User: The target is a Post-SET domain-containing protein from Actinomycetota.

Target sequence: MGTREERIGKNEALFREVNERIREITTYDEDAEFLCECGDATCTEAIHMTLGEYEGLRADPTHFAVIAGHELPDVEQVILQNDRFAVVEKGIGDATKVALETDPRS

Starting nanobody, numbered sequentially: QVQLVESGGGLVQAGGSLRLSCAASRRIDFVILDAWFRQAPGKEREFVAKILVIVGETTYGDSVKGRFTISRDNAEYLVYLQMDSLKPEDTAVYYCAARTLGQLRLLREGGYYWGQGTQVTVSS

Computed backbone of the complex, before any changes:
């Protein structure tokens, strides 16, 4: 049973949903603070992203942005990292299924 | 400049209850999360509770789950932590925190706010 992976996926999707709302109301500049989209429900960290970076992130529903070190290597792989955040791609499993099923852009 | 001020702390017997409040020095718009943390002497700051304001979802640390409840008053910035079934290990300084939407670099000092803390002491 993928209970842990399901919780991870649900947490990430929840943070993504909040970030979608932040994106919707951010209309004045190219920079915004978004929530870290890691699988830890207790995370309170934020990420500084340009709107272009954020829109690029949302082009793939298996991609999430996290604070460096917040990635979970058993369920995702870091595919990009800079001095402000890391982008992870979900692997195979229940967390990936949740990410695809809850895609806010589909 | 916004400042958060906690209140409601004090001394309480084990098994008792306290309600902490967190108020802002002026109205805060665009709050995206509110949180409570605590720090006991000689320990690292510990996550207690948060609420994701936009979606209303609450999350609790394992040590307080089922005993503590975070809530907020949307009309004015007031955040509460209801603490029930208190134990001596809940003794700590409790801090409230808020993260607002980061819009411009010039407004980043308002992106994350911390209170100064309120002491909670639970006697056995």
């Amino acid at each position: 049973m993928g209970t842990r992976e399901e919780r991870i996926g649900k947490n990430e999707a929840l943070f993504r949903e909040v970030n979608e709302r932040i994106r919707e109301i951010t209309t004045y500049d190219e920079d915004a603070e978004f929530l870290c989209e890691c699988g830890d429900a207790t995370c309170t960290e934020a990420i500084h992203m340009t709107l272009g970076e954020y829109e690029g992130l949302r082009a793939d529903p298996t991609h999430f942005a996290v604070i460096a070190g917040h990635e979970l290597p058993d369920v995702e792989q870091v595919i990009l990292q800079n001095d402000r955040f890391a982008v992870v791609e979900k692997g195979i499993g229940d967390a990936t299924k949740v990410a695809l099923e809850t895609d806010p852009r589909s | 400049q916004v400042q958060l001020v906690e209140s409601g702390g004090g001394l309480v017997q084990a098994g008792g209850s306290l309600r902490l409040s967190c108020a802002a020095s002026r109205r805060i718009d665009f709050v995206i999360l509110d949180a409570w943390f605590r720090q006991a002497p000689g320990k690292e700051r510990e996550f207690v509770a948060k609420i994701l304001v936009i979606v209303g979802e609450t999350t609790y640390g394992d040590s307080v789950k089922g005993r503590f409840t975070i809530s907020r008053d949307n009309a004015e910035y007031l955040v509460y932590l209801q603490m029930d079934s208190l134990k001596p290990e809940d003794t700590a300084v409790y801090y409230c925190a808020a993260r607002t939407l980061g819009q411009l670099r010039l407004l980043r000092e308002g992106g994350y706010y911390w209170g100064q803390g309120t002491q909670v002491t639970v006697s056995s």

Model: All structures and outcomes here are computed predictions and may not reflect real binding.

User: Is T59W predicted to make this nanobody a weaker binder?

Model: Yes, much weaker. In the binder's CDR2, Thr59 rests against the target's loop residues Ala41 and Thr42. With tryptophan, no reliable pose emerges, perhaps because its large ring cannot fit there.

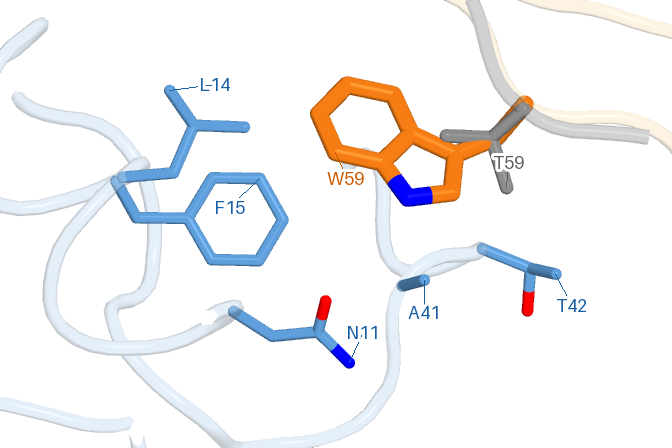
T59W near target Ala41 and Thr42, with the old side chain gray, the new one orange and target residues blue. In every panel, a dashed line is a polar contact in that particular model; the text follows the consensus of the predictions, so the two can differ.

User: Could R99N+G102V+G111A weaken the interaction?

Model: Yes, it likely weakens it greatly. In CDR3, Arg99 forms a salt bridge with target Glu33, hydrogen-bonds to Thr44's backbone and packs against Ala46, while the glycines make little contact. The variant's placement is uncertain. Asparagine lacks arginine's charge and reach, though replacing the glycines could also strain the loop.

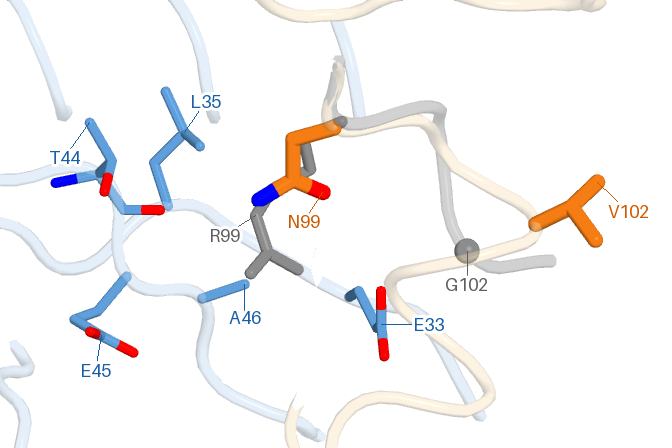
R99N and G102V, overlaid on the earlier pose, near target Glu33 and Thr44.

User: Does K50Y+L101F give better predicted affinity than the running best has?

Model: No, far poorer. The binder's Lys50 hydrogen-bonds to the backbone of target Ala41 and Cys43, and its Leu101 meets Ile22 and Ile25 on the target helix. No convincing pose remains, and either aromatic ring might crowd its site.

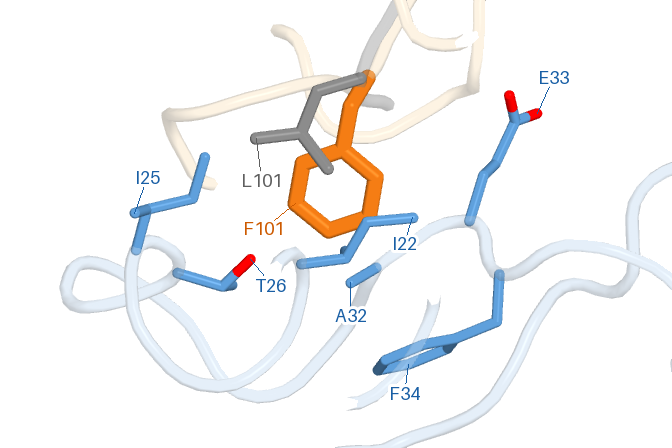
L101F, overlaid on the earlier pose, near target Ile22 and Ile25.

User: Predict the direction in which L33Q+R108H+G111D shifts affinity.

Model: Downward; affinity likely drops. All three original residues only graze the target: Leu33 at Leu35 and Thr44, Arg108 at Asp31 and His48, and Gly111 at Glu33. The new arrangement is unresolved, but removing positive charge and adding negative charge may suit this acidic strand poorly.

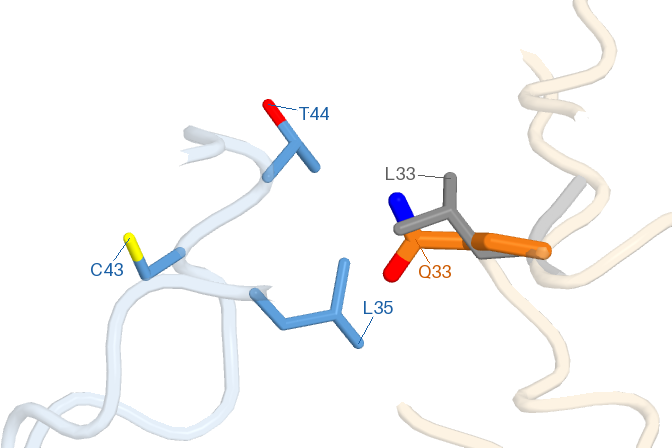
L33Q near target Leu35 and Thr44.

User: What is the expected binding outcome of L33G+R99F+L104M?

Model: Probably much diminished binding, with no dependable pose. Phenylalanine cannot reproduce Arg99's salt bridge to target Glu33. Leu33's light contacts and Leu104's packing on target Asp29 are also at stake, so the cause is not isolated.

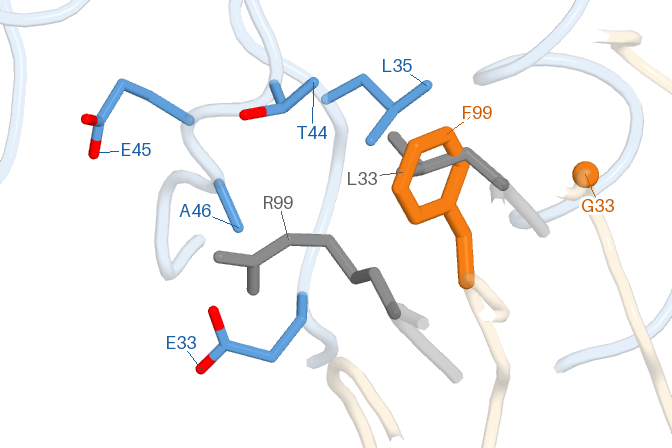
R99F and L33G near target Glu33, Leu35 and Thr44.

User: Would R99A+L101I make it a weaker binder?

Model: Yes, far weaker in the prediction, which settles on no clear pose. Alanine removes the group that bonds to target Glu33 and Thr44. Isoleucine stays hydrophobic but branches nearer the backbone, possibly fitting target Ile22 and Ile25 less well.

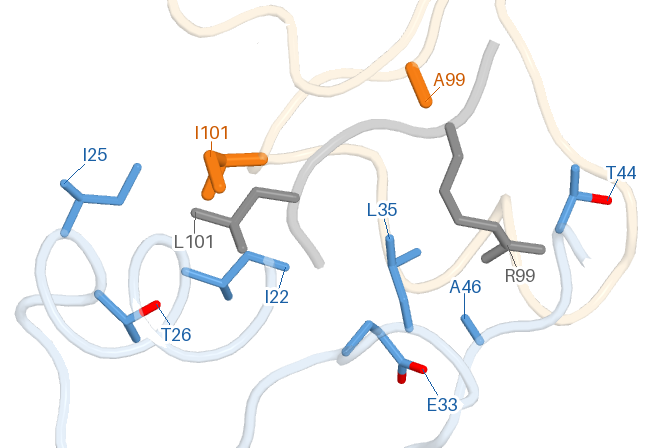
L101I and R99A near target Ile22, Ile25 and Glu33.

User: Could V55I+Q103L weaken the interaction?

Model: Yes, it likely weakens it sharply. The binder's Val55 sits against Leu14, Glu17 and Val18 of the target helix, while Gln103 brushes Asp29. The variant cannot be placed reliably, and these contacts do not explain so large a loss.

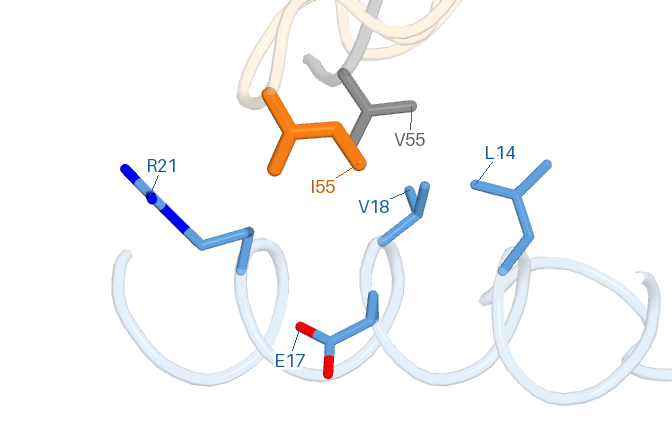
V55I near target Leu14, Glu17 and Val18.

User: Should A35S+T100N+L101R give better affinity than the running best has?

Model: No, much poorer affinity is expected, and the pose is uncertain. The binder's Ala35 hardly reaches target Thr44, and Thr100 has no lasting contact. Arg101 would bring a charge to the greasy patch at target Ile22 and Ile25, a plausible mismatch.

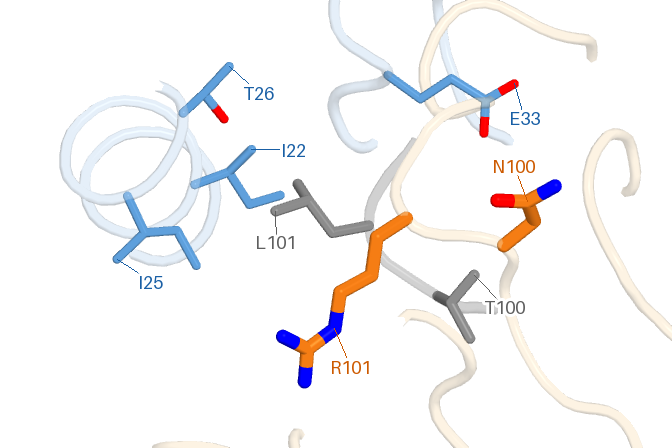
L101R and T100N, overlaid on the earlier pose, near target Ile22 and Ile25.

User: Which way does R108K+G111S shift affinity?

Model: Upward; affinity likely rises. Gly111 only skims target Glu33, whereas serine, with its small hydroxyl, hydrogen-bonds to it. Lys108 keeps the positive charge but loses arginine's faint contacts with target Asp31 and His48. The new bond may help, though neither change is tested alone. Both enter the running best.

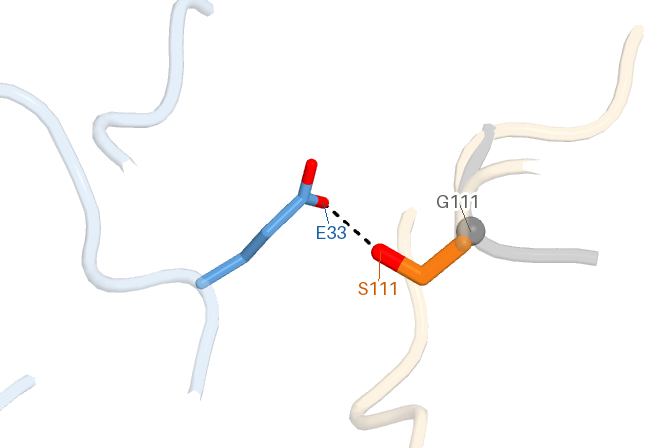
G111S near target Glu33.

User: What is the expected binding outcome of I54L?

Model: Probably improved binding, so it is carried forward. Like isoleucine, Leu54 in CDR2 packs against Arg21 of the target helix, but its backbone now also hydrogen-bonds to that residue. Leucine's different branching may let the loop settle better. The gain comes despite Arg99 losing its salt bridge and Ser111 its hydrogen bond to target Glu33.

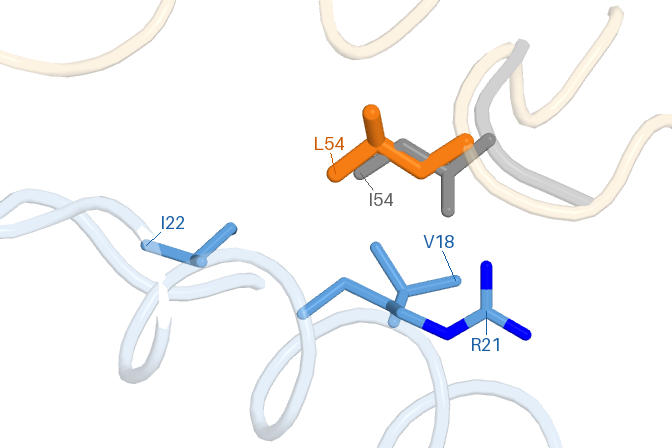
I54L near target Val18, Arg21 and Ile22.

User: Is L33R+K50G+L52N predicted to make it a weaker binder?

Model: Yes, far weaker, without a trustworthy pose. In the running best, Leu33 packs against target Thr44, Lys50 bonds to the target loop's backbone, and Leu52 covers target Leu14, Phe15 and Val18. Glycine removes the bonding side chain, and the other changes make hydrophobic contacts polar; any could contribute.

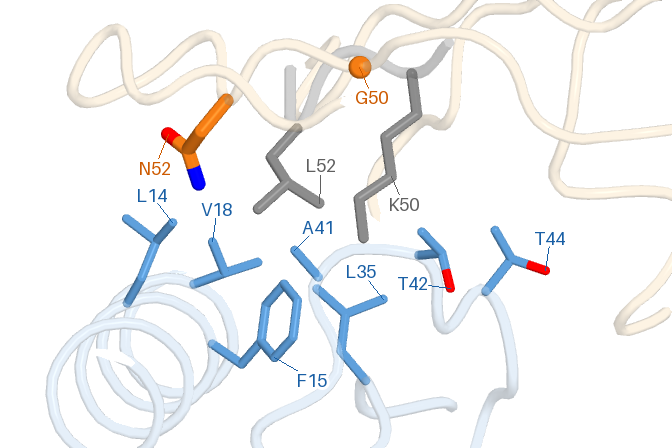
L52N and K50G near target Leu14, Phe15 and Ala41.

User: Could L52F+L101Y weaken the interaction?

Model: Yes, it likely weakens it severely. Both leucines lie against the target helix, Leu52 around Phe15 and Leu101 at Ile22 and Ile25. No firm pose is found, suggesting that at least one site accommodates a rigid ring poorly.

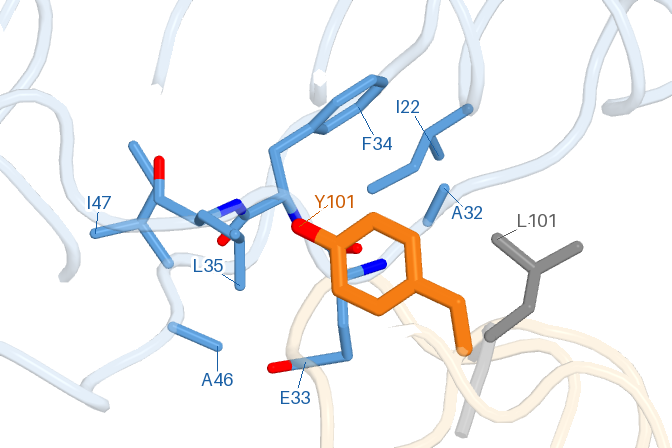
L101Y, overlaid on the earlier pose, near target Ile22 and Leu35.

User: Does L101Y alone give better predicted affinity than the running best has?

Model: No, far poorer. Tyr101 keeps contact with target Ile22 but trades Ile25 for Leu35, and a new salt bridge between binder Arg105 and target Glu30 does not compensate. This change is costly by itself, perhaps because leucine's shape fits the helix better.

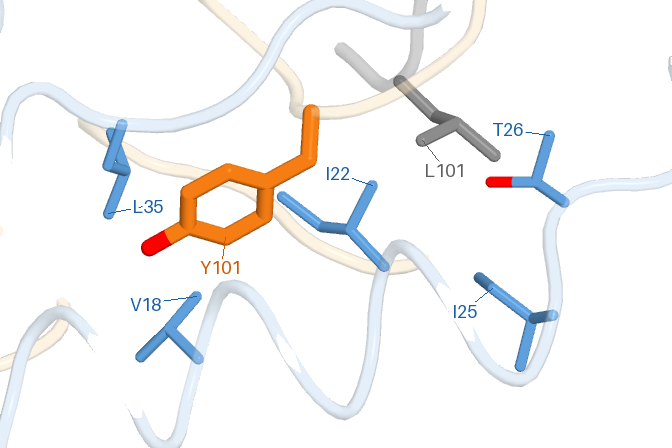
L101Y near target Ile22, Ile25 and Leu35.

User: Predict the direction in which G56D+G102R+L104Y shifts affinity.

Model: Upward; affinity likely rises, and all three join the running best. Leu104 has no persistent contact by now, but Tyr104 lies along the target's Asp31, Ala32, Glu33 and His48. It hydrogen-bonds to Glu33 and, through its backbone, to Asp29. Arg102 packs against Glu33, which glycine only grazed, while position 56 still makes no stable contact.

Elsewhere, Arg99 and Ser111 regain their bonds to Glu33, Arg105 meets target Tyr28, and Leu101 leaves Ile22. A broad ring with a hydroxyl plausibly suits this polar strand, although its share of the gain is unknown.

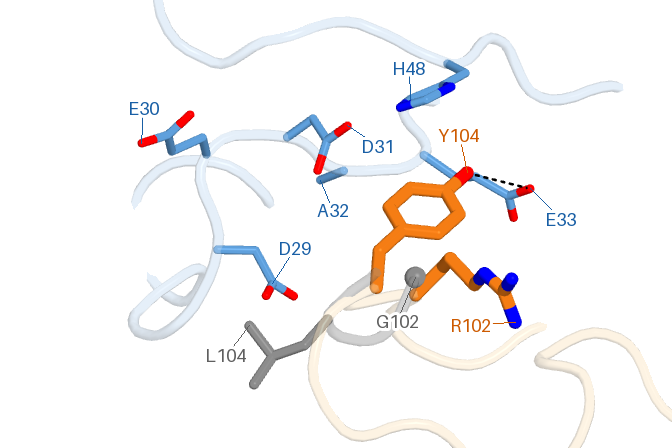
L104Y and G102R near target Asp29, Glu33 and His48.

User: What is the expected binding outcome of I32V?

Model: Probably diminished binding. Valine at this CDR1 position touches target Ile22 and Leu35 just as isoleucine does, so the contacts alone do not explain it. Being one carbon smaller, it may fill the space less snugly.

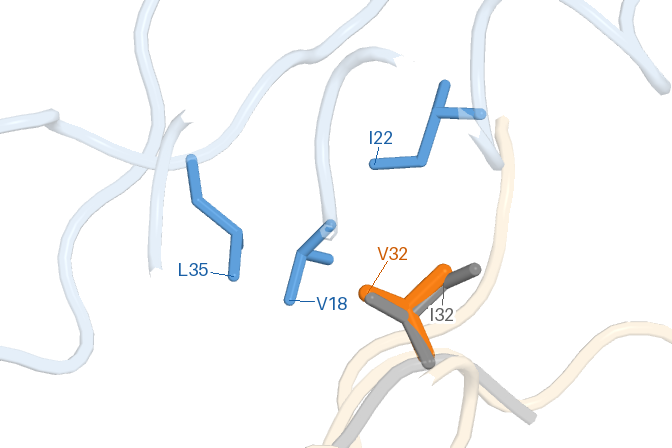
I32V near target Ile22 and Leu35.

User: Would L52F+E57V+Y112L make it a weaker binder?

Model: Yes, much weaker by prediction. Phe52 keeps leucine's contacts and adds target Leu35, Val57 touches Leu14 as glutamate did, and Leu112 packs against Thr44, which tyrosine only brushed. CDR3 gains contacts too, including a hydrogen bond from Arg102 to target Asp31's backbone. However, Ile32 loses target Ile22, Thr59 loses Ala41, and Leu54 loses its hydrogen bond to Arg21. Extra bulk at 52 might displace these neighbors, but that change is never isolated.

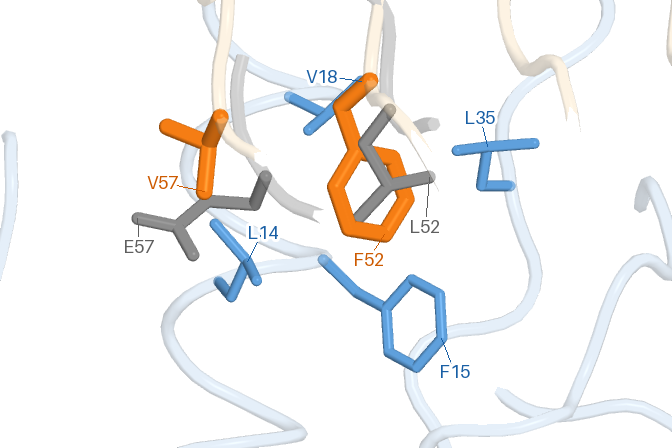
L52F and E57V near target Leu14, Phe15 and Leu35.

User: Which design is best overall, and what does this target want?

Model: The best carries I54L+G56D+G102R+L104Y+R108K+G111S. It has a confidently modelled interface and is predicted to bind far better than the start.

Final sequence: QVQLVESGGGLVQAGGSLRLSCAASRRIDFVILDAWFRQAPGKEREFVAKILVLVDETTYGDSVKGRFTISRDNAEYLVYLQMDSLKPEDTAVYYCAARTLRQYRLLKEGSYYWGQGTQVTVSS

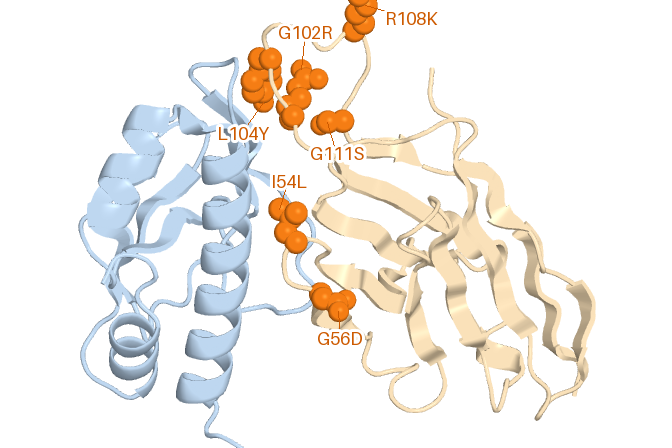
The final complex, with the target pale blue, the binder pale orange and changed side chains as orange spheres.

Against the target helix, the predictions favor aliphatic binder side chains: Ile32, Leu52, Leu54, Val55 and Leu101. At the target's Ala41–Thr44 loop, they favor keeping compact Thr59 and hydrogen-bonding Lys50, alongside the unvaried framework residues Phe37 and Phe47. Around target Glu33, they favor positive charge and hydrogen-bond donors, supplied by Arg99, Arg102, Tyr104 and Ser111.

They argue against tryptophan at 59, tyrosine at 101 and valine at 32. Replacing Lys50, Leu52 or Arg99 also looks risky, though that evidence comes only from combined changes.